The target is a response regulator receiver.

Target sequence: MNTILLVEDDPACAAMLRTALNTFGHQVVLAPDGKQALRLFDPQSMNVAVVDLMMPEMDGMELIMRLQEREPGVRVIAMTGGGRGKPEAYLRMAERLGAVKSLAKPFPLEALRQAVGECLDA

Starting nanobody, numbered sequentially along the chain: EVQLLESGGGLVQPGGSLRLSCAASGRSLSNYYMGWFRQAPGKGREFVATIKWSDGFTYYGDSVKGRFTISRDNSKNTAYLQMNSLRAEDTAVYYCAAARRFYDIIIGGDGPDYWGQGTQVTVSS

Predicted complex (target, then binder):
Amino acid sequence: MNTILLVEDDPACAAMLRTALNTFGHQVVLAPDGKQALRLFDPQSMNVAVVDLMMPEMDGMELIMRLQEREPGVRVIAMTGGGRGKPEAYLRMAERLGAVKSLAKPFPLEALRQAVGECLDA
Amino acid sequence: EVQLLESGGGLVQPGGSLRLSCAASGRSLSNYYMGWFRQAPGKGREFVATIKWSDGFTYYGDSVKGRFTISRDNSKNTAYLQMNSLRAEDTAVYYCAAARRFYDIIIGGDGPDYWGQGTQVTVSS
Repeated sequence: MNTILLVEDDPACAAMLRTALNTFGHQVVLAPDGKQALRLFDPQSMNVAVVDLMMPEMDGMELIMRLQEREPGVRVIAMTGGGRGKPEAYLRMAERLGAVKSLAKPFPLEALRQAVGECLDA
Repeated sequence: EVQLLESGGGLVQPGGSLRLSCAASGRSLSNYYMGWFRQAPGKGREFVATIKWSDGFTYYGDSVKGRFTISRDNSKNTAYLQMNSLRAEDTAVYYCAAARRFYDIIIGGDGPDYWGQGTQVTVSS
């Protein structure tokens, strides 16, 4: 059992993703924004973060970089369904900044399970 | 609303240094990223560097990392780009920009909310 940092500002999406991750066998710490994500991040227990790129205040790309500054070994899965451009452009930038996996919303929950499993197995 | 004015450009020899300034006027920039782009003749605008106004977080383009330093002075509402070890390939018009989102300051084009008019930097032997 592993603790996943889930960063998602939409409560309905956050609840669905937390439930899915719990069903996959993971404990979840939910942060509704980047500021809380940095406060709640515990590198001793959290090796994987699932981060929504489009959040108010601190965007998810900045968060990816700040998490990696605190713990270079953290594996970040980026997700997004929107923004000004197409999701693919945002996901490519997130990968350039250090995200190891990316998911375009909407995605099947199996894709999330596989991405998290791969991050934990590495 | 916000107006950005670049200064400090000029002619410099290879290996030399220049410091660019971007003075901002209008509203507070506390929730903005300030950044620099450059455009060489016949090329598109290339991201150079950015600084988050509120806490000084910085990010650099690969071609300038280690040679250029971005900074800001809140009391003067001014961002600076210190350019050291200049090379011929650094010759370009340098543009200041401001955006609210990190992604928007990185991508250029329509991402930034504000652009300056540009200042010419020429590195010539």

All structures and effects on binding described here are computed rather than measured.

## Design 1: Y33N

The Y33N variant is predicted to associate with the target about as readily as the template, meaning the best design so far, here the starting nanobody. In the binder's CDR1, Tyr33 donates a hydrogen bond to target Glu62, whereas the shorter Asn33 makes no lasting contact. That bond appears dispensable, but the edit brings no gain and is not kept.

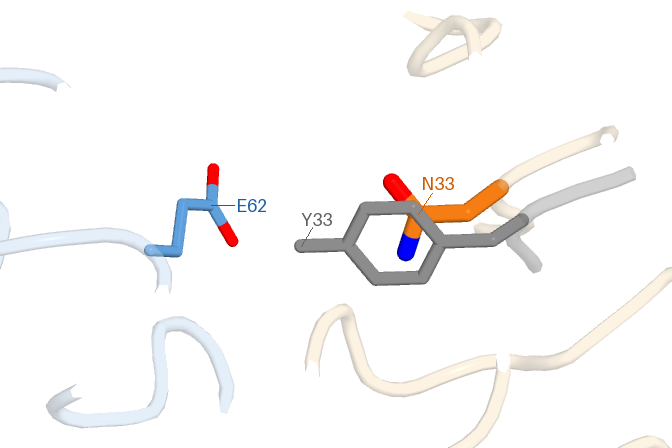
Y33N is shown with the old side chain in gray, the new one in orange and target Glu62 in blue. Each close-up shows one of several predicted models, with close polar atoms joined by dashes; a bond that most other predictions lack is treated as absent in the text.

## Design 2: D110L

The D110L change in CDR3 seems to do little to predicted binding. Asp110 hydrogen-bonds through its backbone to target Arg84, while Leu110 only grazes that arginine. Neither the bond nor the negative charge looks essential, and the template stays as it is.

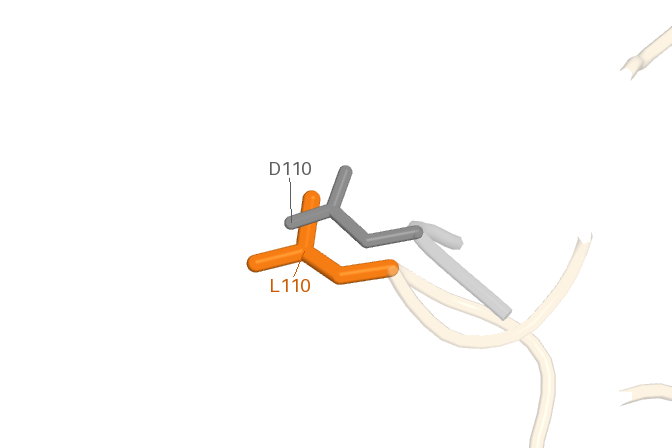
The D110L site is shown, with no target residue near enough to be drawn.

## Design 3: D110E

Predicted binding after D110E is about the same. Glutamate keeps the charge on a longer side chain, yet the backbone bond to target Arg84 again fades to a faint contact. Elsewhere, binder Asp62 gains a salt bridge with target Arg96, and binder Tyr103 settles against target Met54 and Asp59. These additions bring no net benefit, so Asp110 stays.

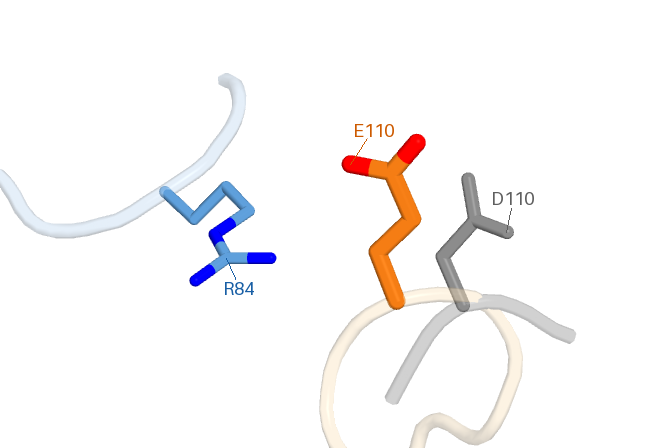
D110E is shown beside target Arg84.

## Design 4: Y33D

The Y33D variant is predicted to associate less readily than the template and is dropped. It cannot be placed reliably on the target, so its contacts are unknown. Since the similarly sized but neutral asparagine is tolerated, a plausible cause is repulsion between the new carboxylate and target Glu62, the hydrogen-bond partner of Tyr33.

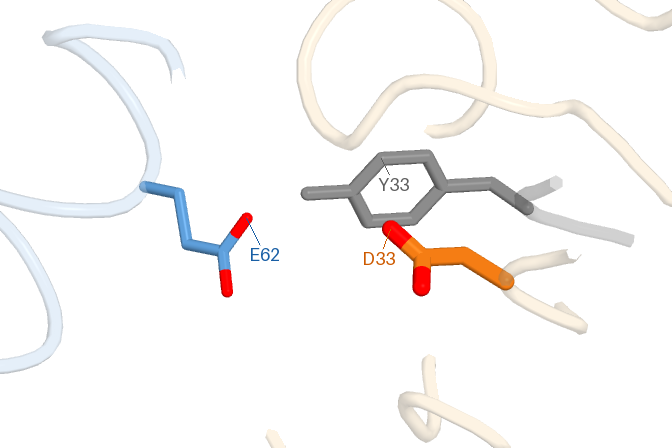
Y33D is shown beside target Glu62.

## Design 5: R101H

The R101H change seems to make little difference in the prediction. Arg101 in CDR3 hydrogen-bonds to the backbone of target Met55, while the shorter histidine only brushes Met55 and Asp59. Binder Tyr103 gains packing against target Met54 and Asp59, and binder Ile106 against target Met61, which may offset the loss. The template keeps Arg101.

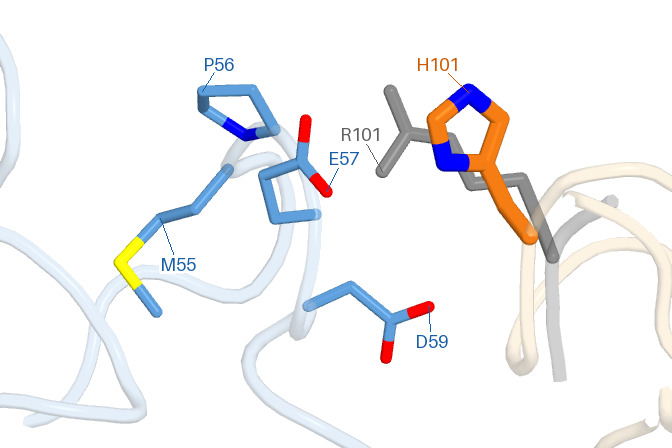
R101H is shown with target Met55, Pro56, Glu57 and Asp59.

## Design 6: D55Q

Computed binding after D55Q is essentially unchanged. Asp55 in CDR2 forms a salt bridge with target Arg66 but also lies near the like charge of target Glu62. Neutral glutamine only skims these two and Met58, so an attraction and a repulsion may disappear together. Binder Lys52 also no longer sits near the like charge of Arg66, while binder Arg101 and Tyr103 pick up target Met54 and Ala89, respectively. Asp55 is retained.

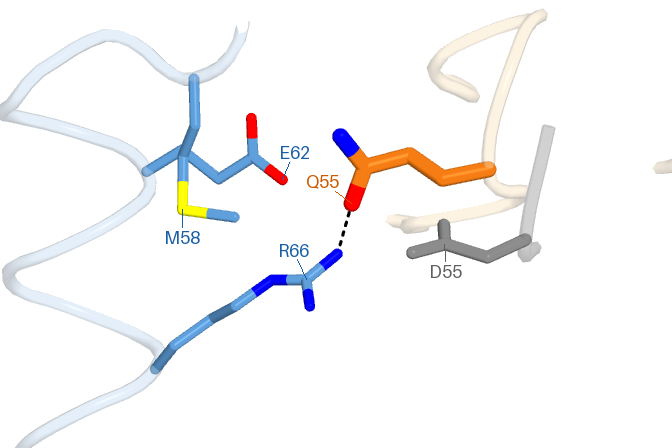
D55Q is shown with target Met58, Glu62 and Arg66.

## Design 7: F57I

The F57I variant is expected to associate about as readily as the template. Phe57 in CDR2 rests on Met65 in a target helix, and isoleucine lies against both Met65 and neighboring Arg66. A branched hydrophobic side chain apparently serves as well as a ring here, and the template is unchanged.

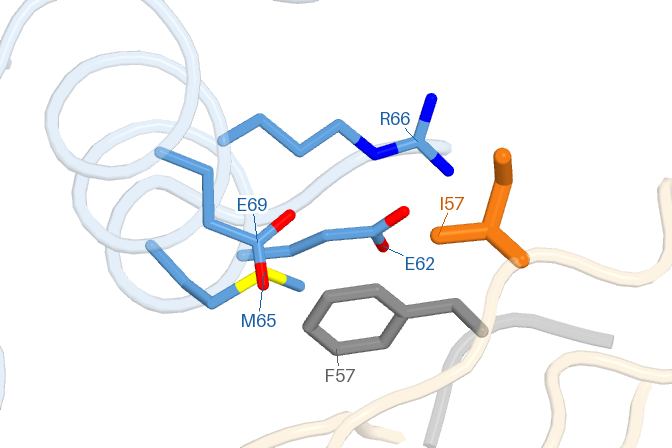
F57I is shown with target Glu62, Met65, Arg66 and Glu69.

## Design 8: D104Y

The D104Y change seems to help predicted binding, and this design becomes the template. Asp104 in CDR3 forms a salt bridge with target Arg84, whereas Tyr104 makes only glancing contact with target Arg84 and Tyr90. An aromatic ring can suit both kinds of neighbor, but contacts this light do not explain the gain.

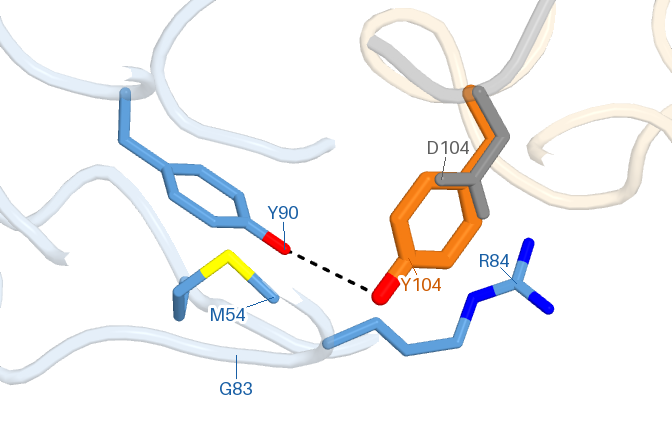
D104Y is shown with target Met54, Gly83, Arg84 and Tyr90.

## Design 9: G111R

Modelled binding after G111R is weaker. In the current template, Gly111 in CDR3 has no persistent target contact. Arg111 lies against target Arg84, forms hydrogen bonds with it involving the backbone of each, and also bonds to target Tyr90. Binder Ile107 gains contact with Tyr90, while binder Tyr103 trades target Met93 for Met54 and Asp59.

Losing the Met93 contact, or glycine's backbone freedom, may cost more than the new bonds return. Gly111 stays.

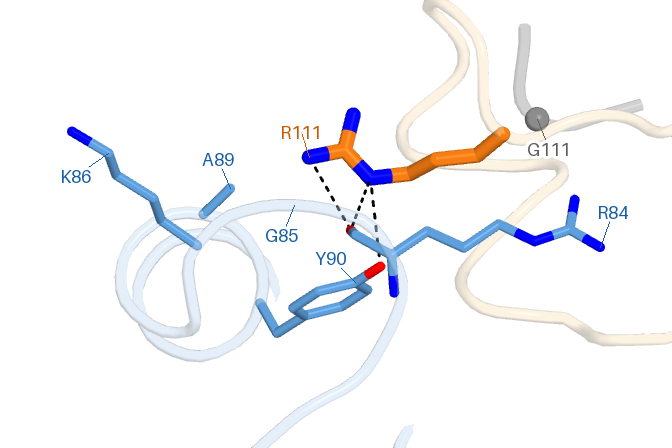
G111R is shown with target Arg84, Gly85, Lys86, Ala89 and Tyr90.

## Design 10: F102M

The F102M variant is predicted to associate less readily than the template and is set aside. Phe102 in CDR3 hydrogen-bonds through its backbone to target Asp59 and lies across the target's helical Met61, Glu62 and Met65. The variant yields no dependable bound structure. Flexible methionine may fit this patch less well than a rigid ring, though there are no contacts to confirm it.

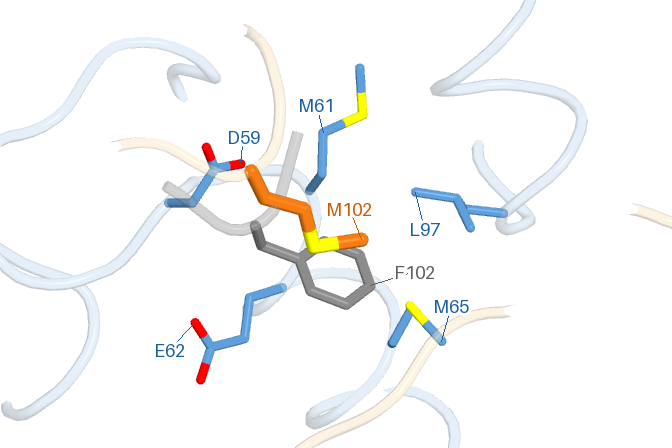
F102M is shown with target Asp59, Met61, Glu62, Met65 and Leu97.

## Design 11: F102I

The F102I change seems to leave predicted binding where it is. Ile102 keeps the backbone bond to target Asp59 and presses against Asp59, Met61, Glu62 and Met65, although binder Tyr103 loses its own backbone bond to Asp59. The position evidently does not demand an aromatic ring, but with no gain, Phe102 remains.

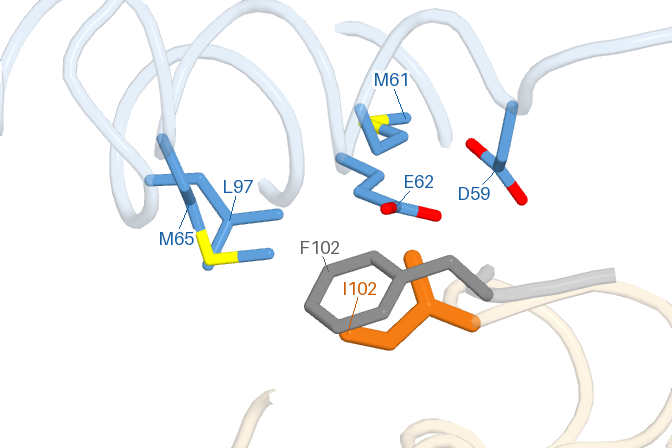
F102I is shown with target Asp59, Met61, Glu62, Met65 and Leu97.

## Design 12: Y33F

Predicted binding after Y33F is stronger, and the edit joins D104Y in the template. Before the edit, Tyr33 both hydrogen-bonds to target Glu62 and leans against it. Phenylalanine lacks the hydroxyl and keeps only the packing, while binder Phe57 loses its contact with Glu62.

With asparagine neutral in effect and aspartate harmful, the likely lesson is that an uncharged side chain suffices here and a nonpolar ring fits best.

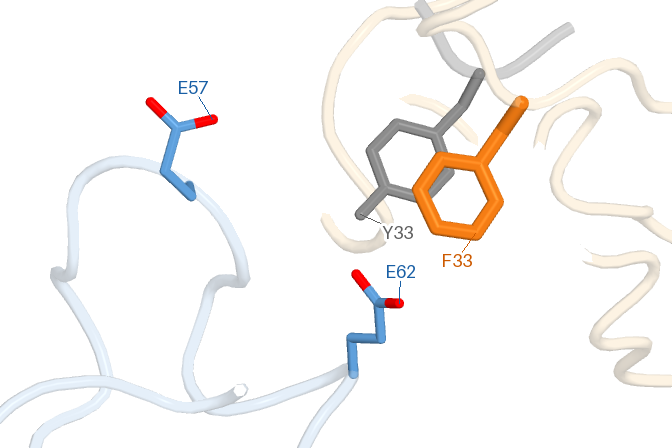
Y33F is shown with target Glu57 and Glu62.

## Design 13: T58H

The T58H variant is computed to associate about as readily as the template. Neither threonine nor histidine at this CDR2 position stays in contact with the target, which probably explains the indifference. Thr58 is kept.

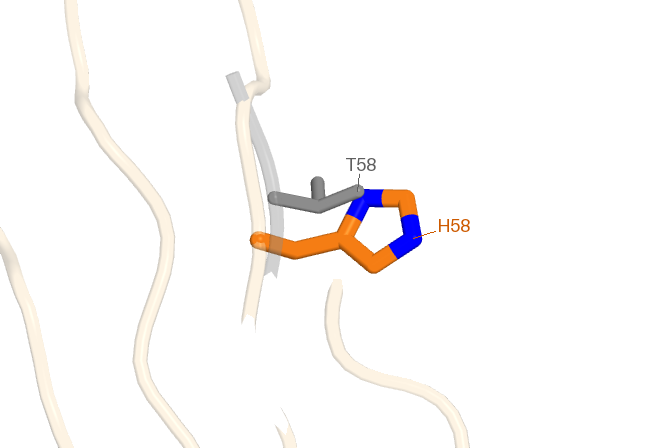
The T58H site is shown, with no target residue near enough to be drawn.

## Design 14: F102L

The F102L change seems to hurt predicted binding badly and is discarded. Leu102 preserves the backbone bond to target Asp59 and the packing against Met61 and Glu62, but loses Met65. Binder Arg101 gains a hydrogen bond to the backbone of target Met55. Since the equally large isoleucine is tolerated, side-chain shape may matter more than hydrophobicity alone.

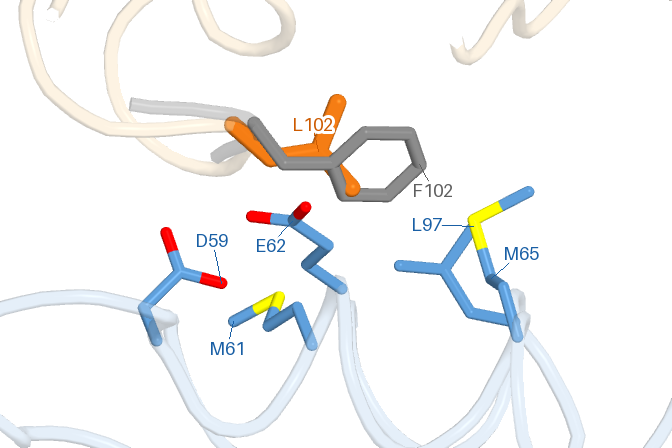
F102L is shown with target Asp59, Met61, Glu62, Met65 and Leu97.

## Design 15: I107G

Modelled binding after I107G is stronger, and the edit enters the template. Ile107 in CDR3 only grazes target Met93, and glycine makes no regular contact at all. Binder Tyr104 also stops resting against target Arg84. The contacts do not account for the improvement, though glycine may let the loop adopt a more comfortable shape.

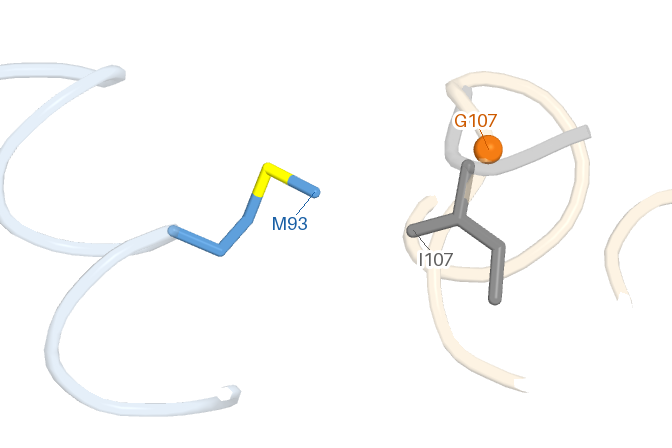
I107G is shown beside target Met93.

## Design 16: F102L with Gly107

The F102L variant of the updated template is predicted to associate far less readily, so Phe102 stays. This time leucine retains the backbone bond to target Asp59 and the packing against Met61, Glu62 and Met65, and binder Arg101 gains a salt bridge with Asp59. Losing Met65 therefore cannot be the whole explanation for leucine's earlier result. The contacts leave the penalty unexplained, and a subtler mismatch of shape is one possibility.

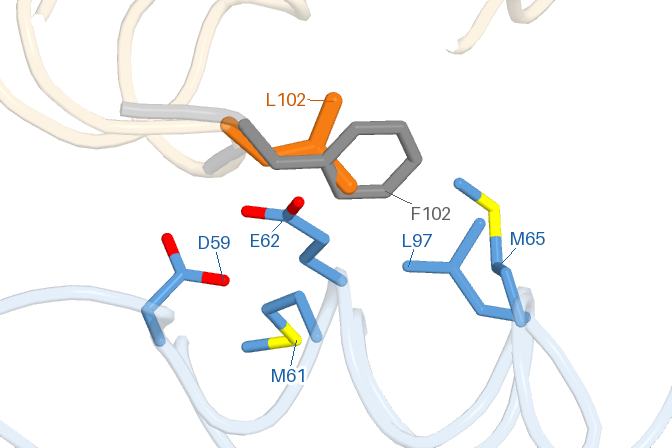
F102L is shown among target Asp59, Met61, Glu62, Met65 and Leu97.

## What the target wants

The best design carries Y33F, D104Y and I107G. It is predicted to bind far better than the starting nanobody, with moderate confidence in the modelled interface.

Final sequence: EVQLLESGGGLVQPGGSLRLSCAASGRSLSNYFMGWFRQAPGKGREFVATIKWSDGFTYYGDSVKGRFTISRDNSKNTAYLQMNSLRAEDTAVYYCAAARRFYYIIGGGDGPDYWGQGTQVTVSS

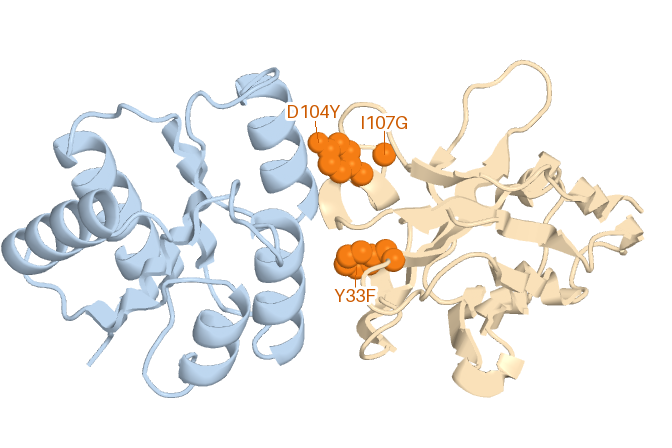
The whole final complex is shown with the target in pale blue, the binder in pale orange and the side chains that differ from the start as orange spheres.

The predictions favor a binder that covers the target's methionine-rich helical surface with hydrophobic side chains. In CDR3, Phe102 lies on target Met61, Glu62 and Met65, Tyr103 on target Met61, Tyr90 and Met93, and Ile106 on target Met93 and Leu97. The backbones of Phe102 and Tyr103 both hydrogen-bond to target Asp59. In CDR2, Tyr59 and Phe57 rest on target Met65 and Arg66, respectively, while Lys52 and Asp55 form salt bridges with target Glu62 and Arg66.

Among the binder side chains tried, the predictions favor phenylalanine at 33, tyrosine at 104, glycine at 107 and phenylalanine at 102, where isoleucine is also tolerated. Positions 55, 57, 58, 101 and 110 accept their tested replacements without benefit. The edits to avoid are aspartate at 33, arginine at 111, and methionine or especially leucine at 102. Extra polar contacts are a poor guide on this surface, where giving up a hydrogen bond or a salt bridge can accompany stronger predicted binding.